Designing a nanobody against a schistosome sulfur carrier protein

A methionine, the very first residue of the chain, lay at one edge of the site on this target, the molybdopterin synthase sulfur carrier subunit from Schistosomatidae. The site also took in strand residues with hydrophobic side chains and a helix bearing acidic ones.

Target sequence: MTICNKKVLLFGEASELVGCKEITIQFPLSCTNKTLKDIIIEQLVKLEPLKDSLTVAVNWKYTDINTSLNQISIEEIEELAILPPISGG

Starting nanobody (VHH) sequence: QVQLQESGGGLEQPGGSLRLSCATSGVGSFIYEMGWYRQAPGKQRELVATFDEVGSIKYADFVEGRFTISRDNAKNTVYLQMNGLRPEDTAVYYCHAIRYSFRTRTSYDYWGQGTQVTVSS

Residues are numbered sequentially along each chain, not by an antibody scheme. All structures and effects on binding were computed, and none was measured. Each variant was built on and compared with the template, meaning the best design up to that point.

In the starting model, the binder's CDR1 placed F30 against target M1, P28 and T35, and Y32 against M1. In CDR2, E53 had a backbone hydrogen bond with target Q71. In CDR3, R99 formed a salt bridge with target E42, Y100 rested on target M1 and I3, and F102 lay among target Q26, F27, P28, I39 and Q43. Both F102 and R103 also hydrogen-bonded with target E42 through backbone atoms.

The S29->L/F102->T variant was a predicted downgrade to binding, and it could not be placed reliably on the target. Binder S29 had made no lasting contact, whereas F102 had covered a largely hydrophobic patch. A small, polar threonine would cover little of that patch, which made it the likelier cause, though the two changes were not separated.

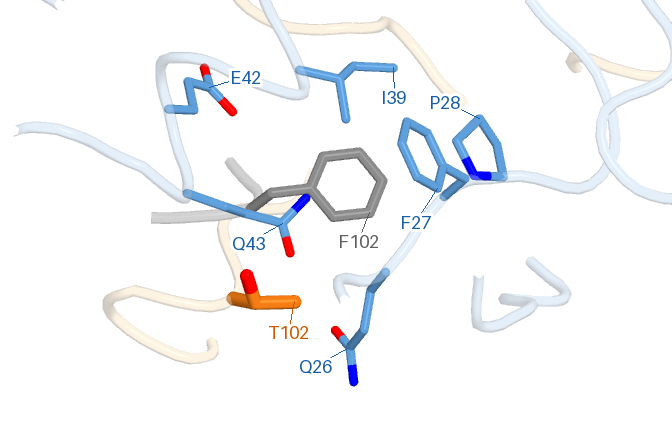
F102->T, laid onto the earlier pose beside target Q26, F27, P28, I39, E42 and Q43, with the old side chain gray, the new one orange and target residues blue. Each close-up shows one of several predicted models, with close polar atoms joined by dashes; the discussion ignores those that don't recur across predictions.

The Y32->L/E53->I change hurt predicted binding and left the pose uncertain. It removed the binder's tyrosine ring from target M1 and put a branched hydrophobe at the position that had bonded with target Q71. Aromatic rings pack well against methionine, so leucine may have been a poor substitute, but either change could have been responsible.

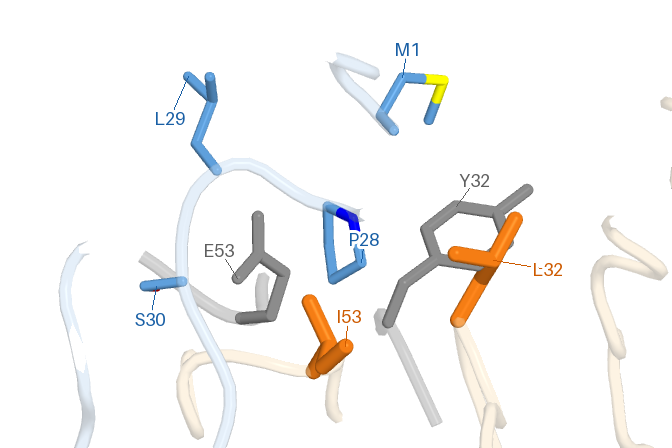
E53->I and Y32->L, with target M1, P28, L29 and S30.

Following S29->G, modelled binding was enhanced. Where serine had found no steady partner, glycine made a backbone hydrogen bond with target D38, and the neighbouring binder F30 gained contact with target C31. Glycine allows backbone angles and close approaches that other residues resist, so it probably let CDR1 settle against the helix. This variant became the template.

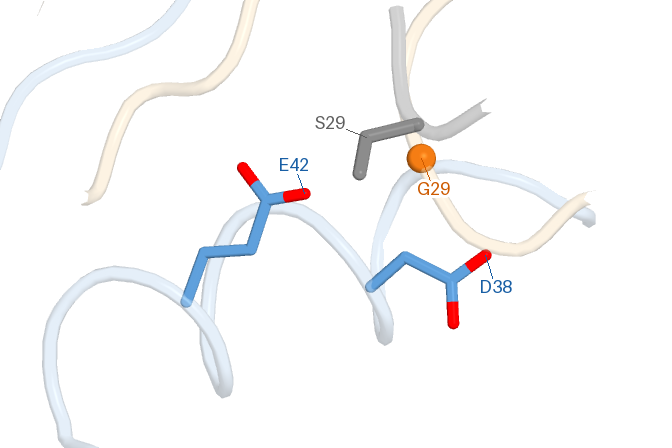
S29->G, with target D38 and E42.

E53->D/V54->L was an upgrade to predicted binding. The shorter acid at binder position 53 gave up the hydrogen bond with target Q71 and only grazed S30 and Q71. Valine had brushed those same target residues, and leucine brushed just S30. These contacts did not explain the gain, and neither change could be credited alone. Both were carried forward.

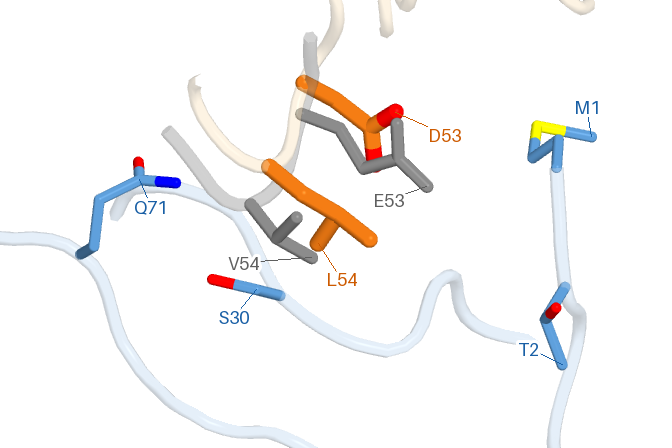
E53->D and V54->L, with target M1, T2, S30 and Q71.

The T106->R change was about neutral for computed binding. Neither side chain at this CDR3 position held a contact with the target. Although the site included acidic residues, an added positive charge evidently offered little without a partner in reach. The template was kept.

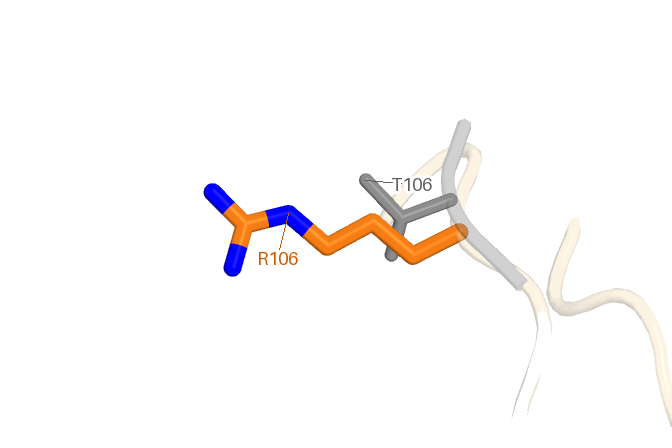
T106->R, with no target residue close enough to be drawn.

After S56->G, predicted binding was essentially unaltered, and the template again stayed. This CDR2 position made no steady contact as serine or as glycine. The same substitution had helped at binder position 29, suggesting that glycine paid off where the backbone had something to approach.

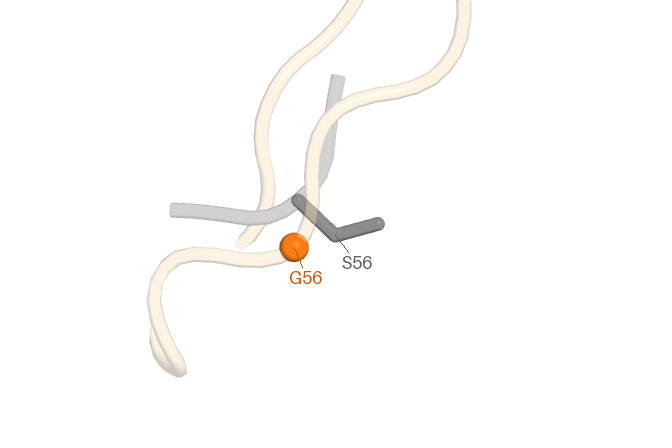
S56->G, with no target residue near enough to be drawn.

G29->K/Y32->K/Y100->R was a large downgrade to modelled binding, with no dependable pose. The variant gave up the glycine beside target D38 and exchanged both binder tyrosines at target M1 for charged residues. Charges are costly to bury against nonpolar side chains such as target M1 and I3, a plausible contributor, although the three changes could not be told apart.

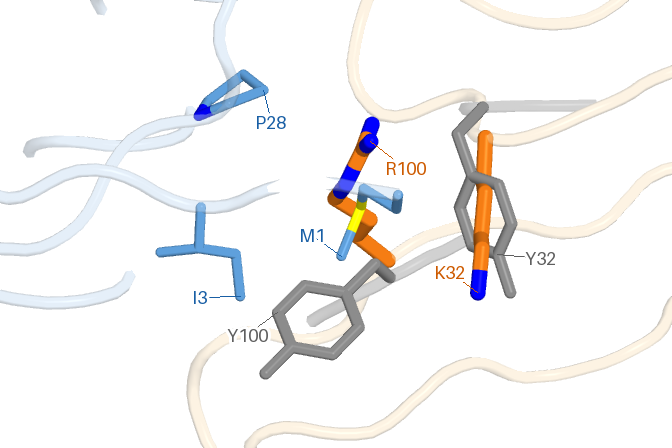
Y100->R and Y32->K, laid onto the earlier pose with target M1, I3 and P28.

The R105->L/T106->R change made little difference to predicted binding and was not retained. Binder position 105 only skimmed target Q26, as either arginine or leucine, and position 106 remained out of steady contact. This stretch of CDR3 appeared to lie at the margin, where side-chain chemistry mattered little.

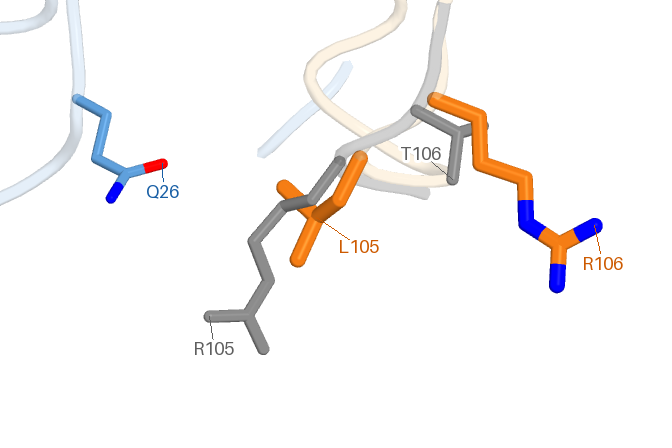
R105->L and T106->R, with target Q26.

With G28->T/M34->T/I98->Q, computed binding was enhanced. Binder G28 had lightly touched target D38, and threonine lightly touched both K34 and D38. Binder positions 34 and 98 had no steady target contact before or after. The clearest gain was elsewhere, a backbone hydrogen bond between binder V27 and target K34. The changes may have adjusted how CDR1 was presented to the helix, but none was tested alone. All three entered the template.

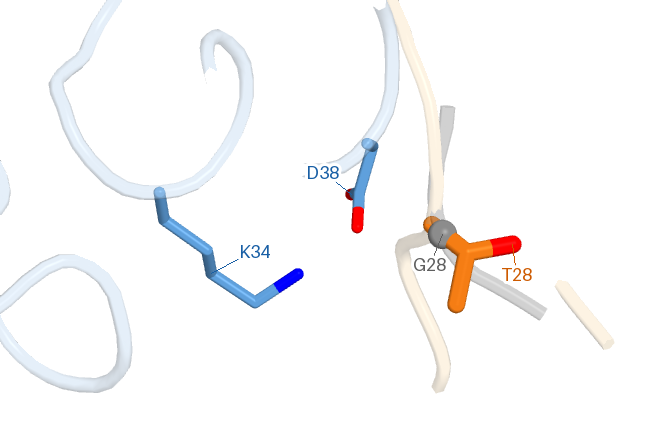
G28->T, with target K34 and D38.

Y32->M/D53->M was a severe predicted downgrade, and the binder no longer had a well-defined position. Binder Y32 had packed against target M1, while D53 had sat at the fringe of target M1, P28 and Q71. A flexible methionine could have lacked the flat packing face of the ring, or been too long for position 53. As in the earlier pairing of these positions, their effects were confounded.

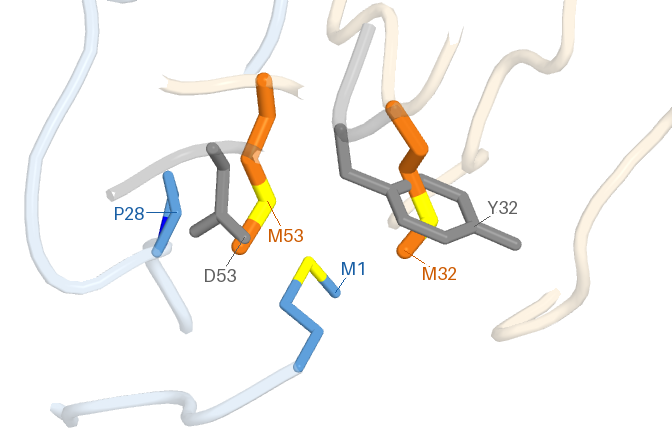
D53->M and Y32->M, with target M1 and P28.

The V27->T/R103->K change hurt modelled binding. Lysine at binder position 103 packed against target E42 and V45, as arginine had in the template. In CDR1, however, threonine lost the backbone hydrogen bond that V27 had made with target K34, and the bond between binder G29 and target D38 vanished too. The visible damage thus pointed toward position 27, without clearing the lysine. Even a side chain of similar shape might disturb a loop's backbone contacts.

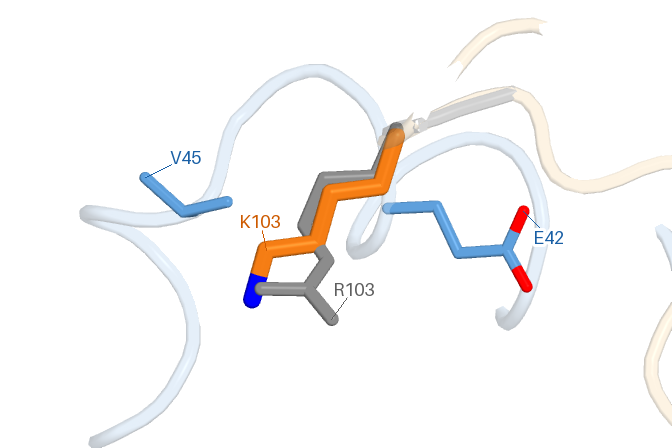
R103->K, with target E42 and V45.

Following F30->Q/R103->H, predicted binding fell sharply and no trustworthy pose remained. Binder F30 had by then been nestled among target M1, P28, C31, T35 and I39, a mostly nonpolar surface poorly suited to a glutamine amide. Histidine also lacked the reach and reliable charge of binder R103 beside target E42 and V45. Both losses could have contributed.

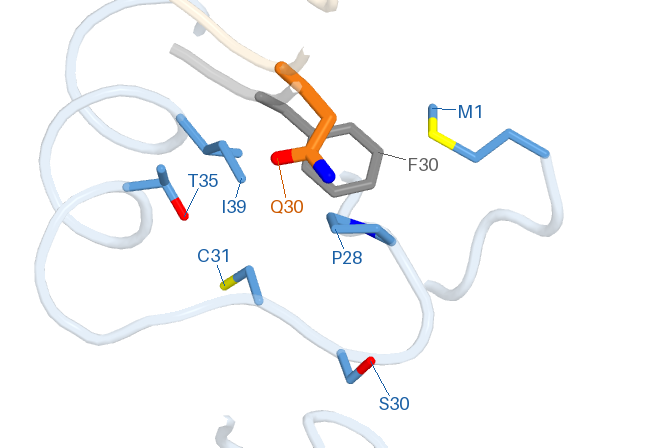
F30->Q, with target M1, P28, S30, C31, T35 and I39.

G29->D/F102->Y was a major downgrade in the model, and the pose shifted. Aspartate at binder position 29 put a negative charge close to target D38, where glycine had made a hydrogen bond. Tyrosine kept the packing partners of binder F102, including target I3, but merely packed on E42 without the backbone bond. Binder F30 slid from target M1 and P28 toward D38 and E42, and binder V27 lost its bond with target K34. A new hydrogen bond from binder Y100 to target Q26 did not compensate. Charge repulsion was a reasonable explanation, though the added hydroxyl may have shared the blame.

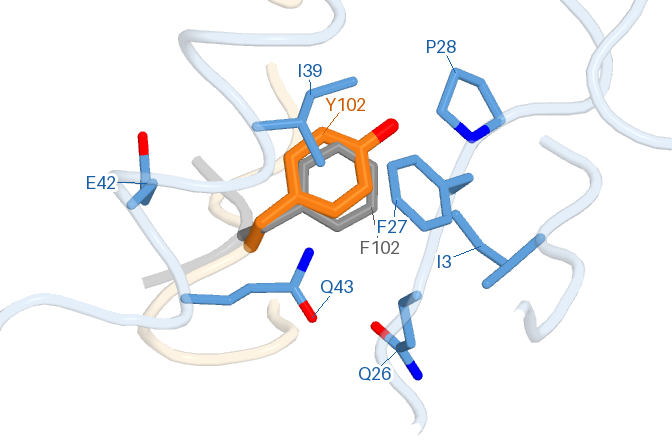
F102->Y, with target I3, Q26, F27, P28, I39, E42 and Q43.

The F102->L change greatly hurt predicted binding, leaving no reliable pose. This variant isolated the binder residue that had spanned target I3, Q26, F27, P28, I39 and Q43. Since leucine is also hydrophobic, hydrophobicity alone was apparently insufficient. The patch probably required the size and flat shape of the phenyl ring, which may also have positioned the backbone for its bond with target E42.

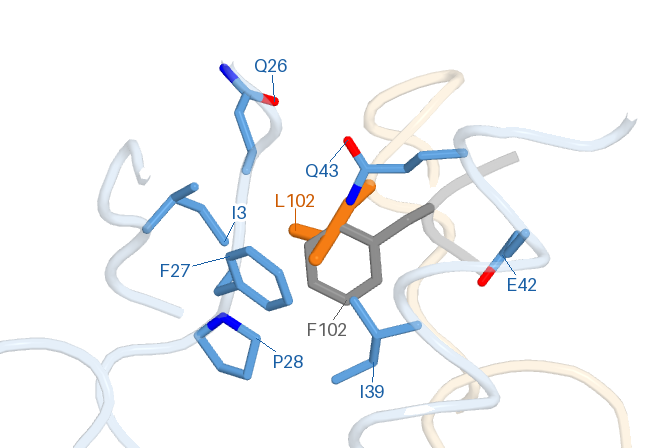
F102->L, with target I3, Q26, F27, P28, I39, E42 and Q43.

After V27->W/G29->Y/Y100->L, computed binding was strongly reduced and the placement was unresolved. Bulky rings replaced the two small binder residues that had bonded with target K34 and D38, while the ring on target M1 and I3 became a leucine. Crowding at the helix and poorer packing at the target's N-terminus were both possible.

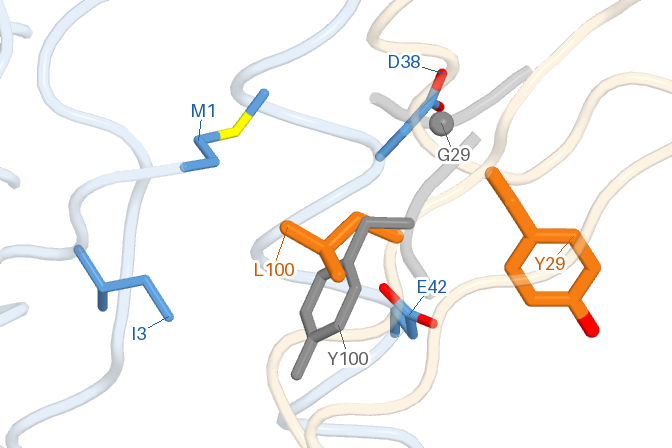
Y100->L and G29->Y, with target M1, I3, D38 and E42.

Y100->D on its own was a large downgrade to predicted binding, and no convincing pose was found. The binder's tyrosine had laid a broad ring over target M1 and I3. Aspartate offered little nonpolar surface and a charge that prefers water, which probably explained the loss. It showed that the position mattered, though not that only tyrosine could serve.

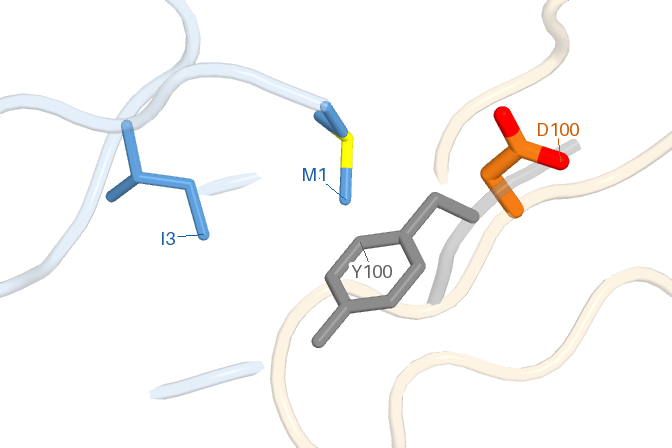
Y100->D, with target M1 and I3.

The T28->L/F30->D/F102->L change badly hurt modelled binding, again without a settled pose. It removed both binder phenylalanines flanking target P28 and I39, putting an acid in place of one, and enlarged the residue grazing target K34 and D38. Because F102->L had been very damaging alone, little could be learned about the other two changes.

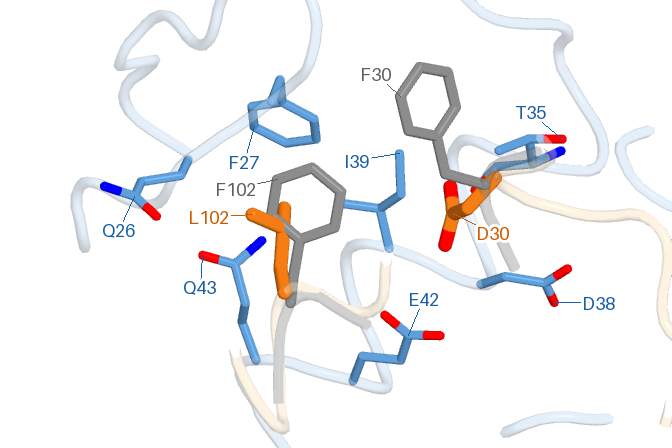
F102->L and F30->D, laid onto the earlier pose with target Q26, F27, T35, D38, I39, E42 and Q43.

Following F102->H/R103->F, predicted binding dropped steeply and the pose became indeterminate. Histidine kept a ring at binder position 102, but a smaller and more polar one for the patch around target F27 and I39. Phenylalanine at binder position 103 removed the positive charge beside target E42. Either mismatch might have been enough.

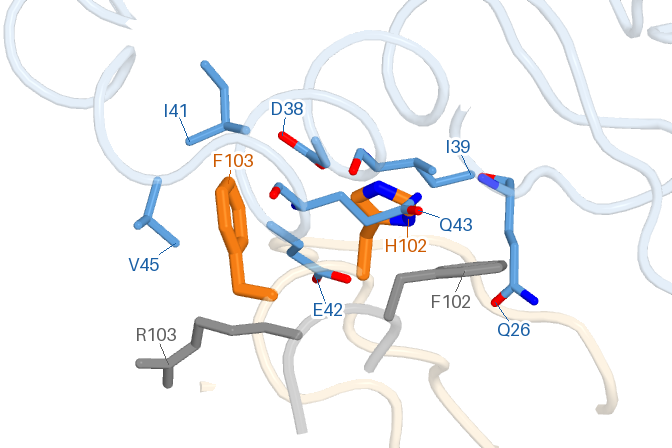
F102->H and R103->F, laid onto the earlier pose with target Q26, D38, I39, I41, E42, Q43 and V45.

Y100->I/F102->V/R105->T was a heavy downgrade to computed binding, with no credible placement. Both CDR3 rings, one on target M1 and I3 and the other around target F27 and P28, became smaller branched side chains. Binder R105 had only skimmed target Q26 and had tolerated leucine, so the lost rings were the likelier cause.

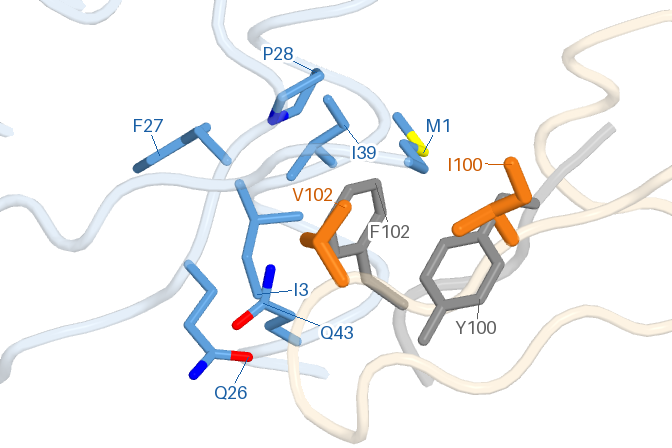
F102->V and Y100->I, laid onto the earlier pose with target M1, I3, Q26, F27, P28, I39 and Q43.

The best design overall carried G28->T/S29->G/M34->T/E53->D/V54->L/I98->Q. Its predicted binding was far better than that of the starting nanobody, although the interface was modelled with only moderate confidence. It kept the original aromatic contacts, added CDR1 bonds to the helix, and packed binder L54 against target L29.

Final sequence: QVQLQESGGGLEQPGGSLRLSCATSGVTGFIYETGWYRQAPGKQRELVATFDDLGSIKYADFVEGRFTISRDNAKNTVYLQMNGLRPEDTAVYYCHAQRYSFRTRTSYDYWGQGTQVTVSS

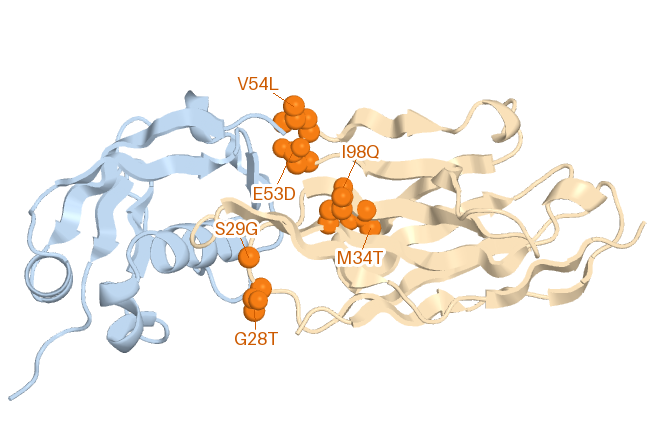
The whole final complex, with the target pale blue, the binder pale orange and the side chains that differ from the start as orange spheres.

Taken together, the predictions favored aromatic side chains over the target's nonpolar surface. The firmest cases were binder F102, on the patch around target F27, P28 and I39, and Y100, on target M1 and I3. Binder F30 and Y32 also appeared worth keeping, although neither was changed alone. Along the target helix, the models favored glycine at binder position 29 and valine at 27, making backbone hydrogen bonds with D38 and K34. Target E42 was met by the long, positive side chains of binder R99, which was never varied, and R103. Binder positions 56, 105 and 106 tolerated the changes tried. The predictions argued against shrinking the contacting rings or replacing them with charged or polar residues, and, less conclusively, against bulk in the CDR1 segment beside the helix or an acid next to target D38.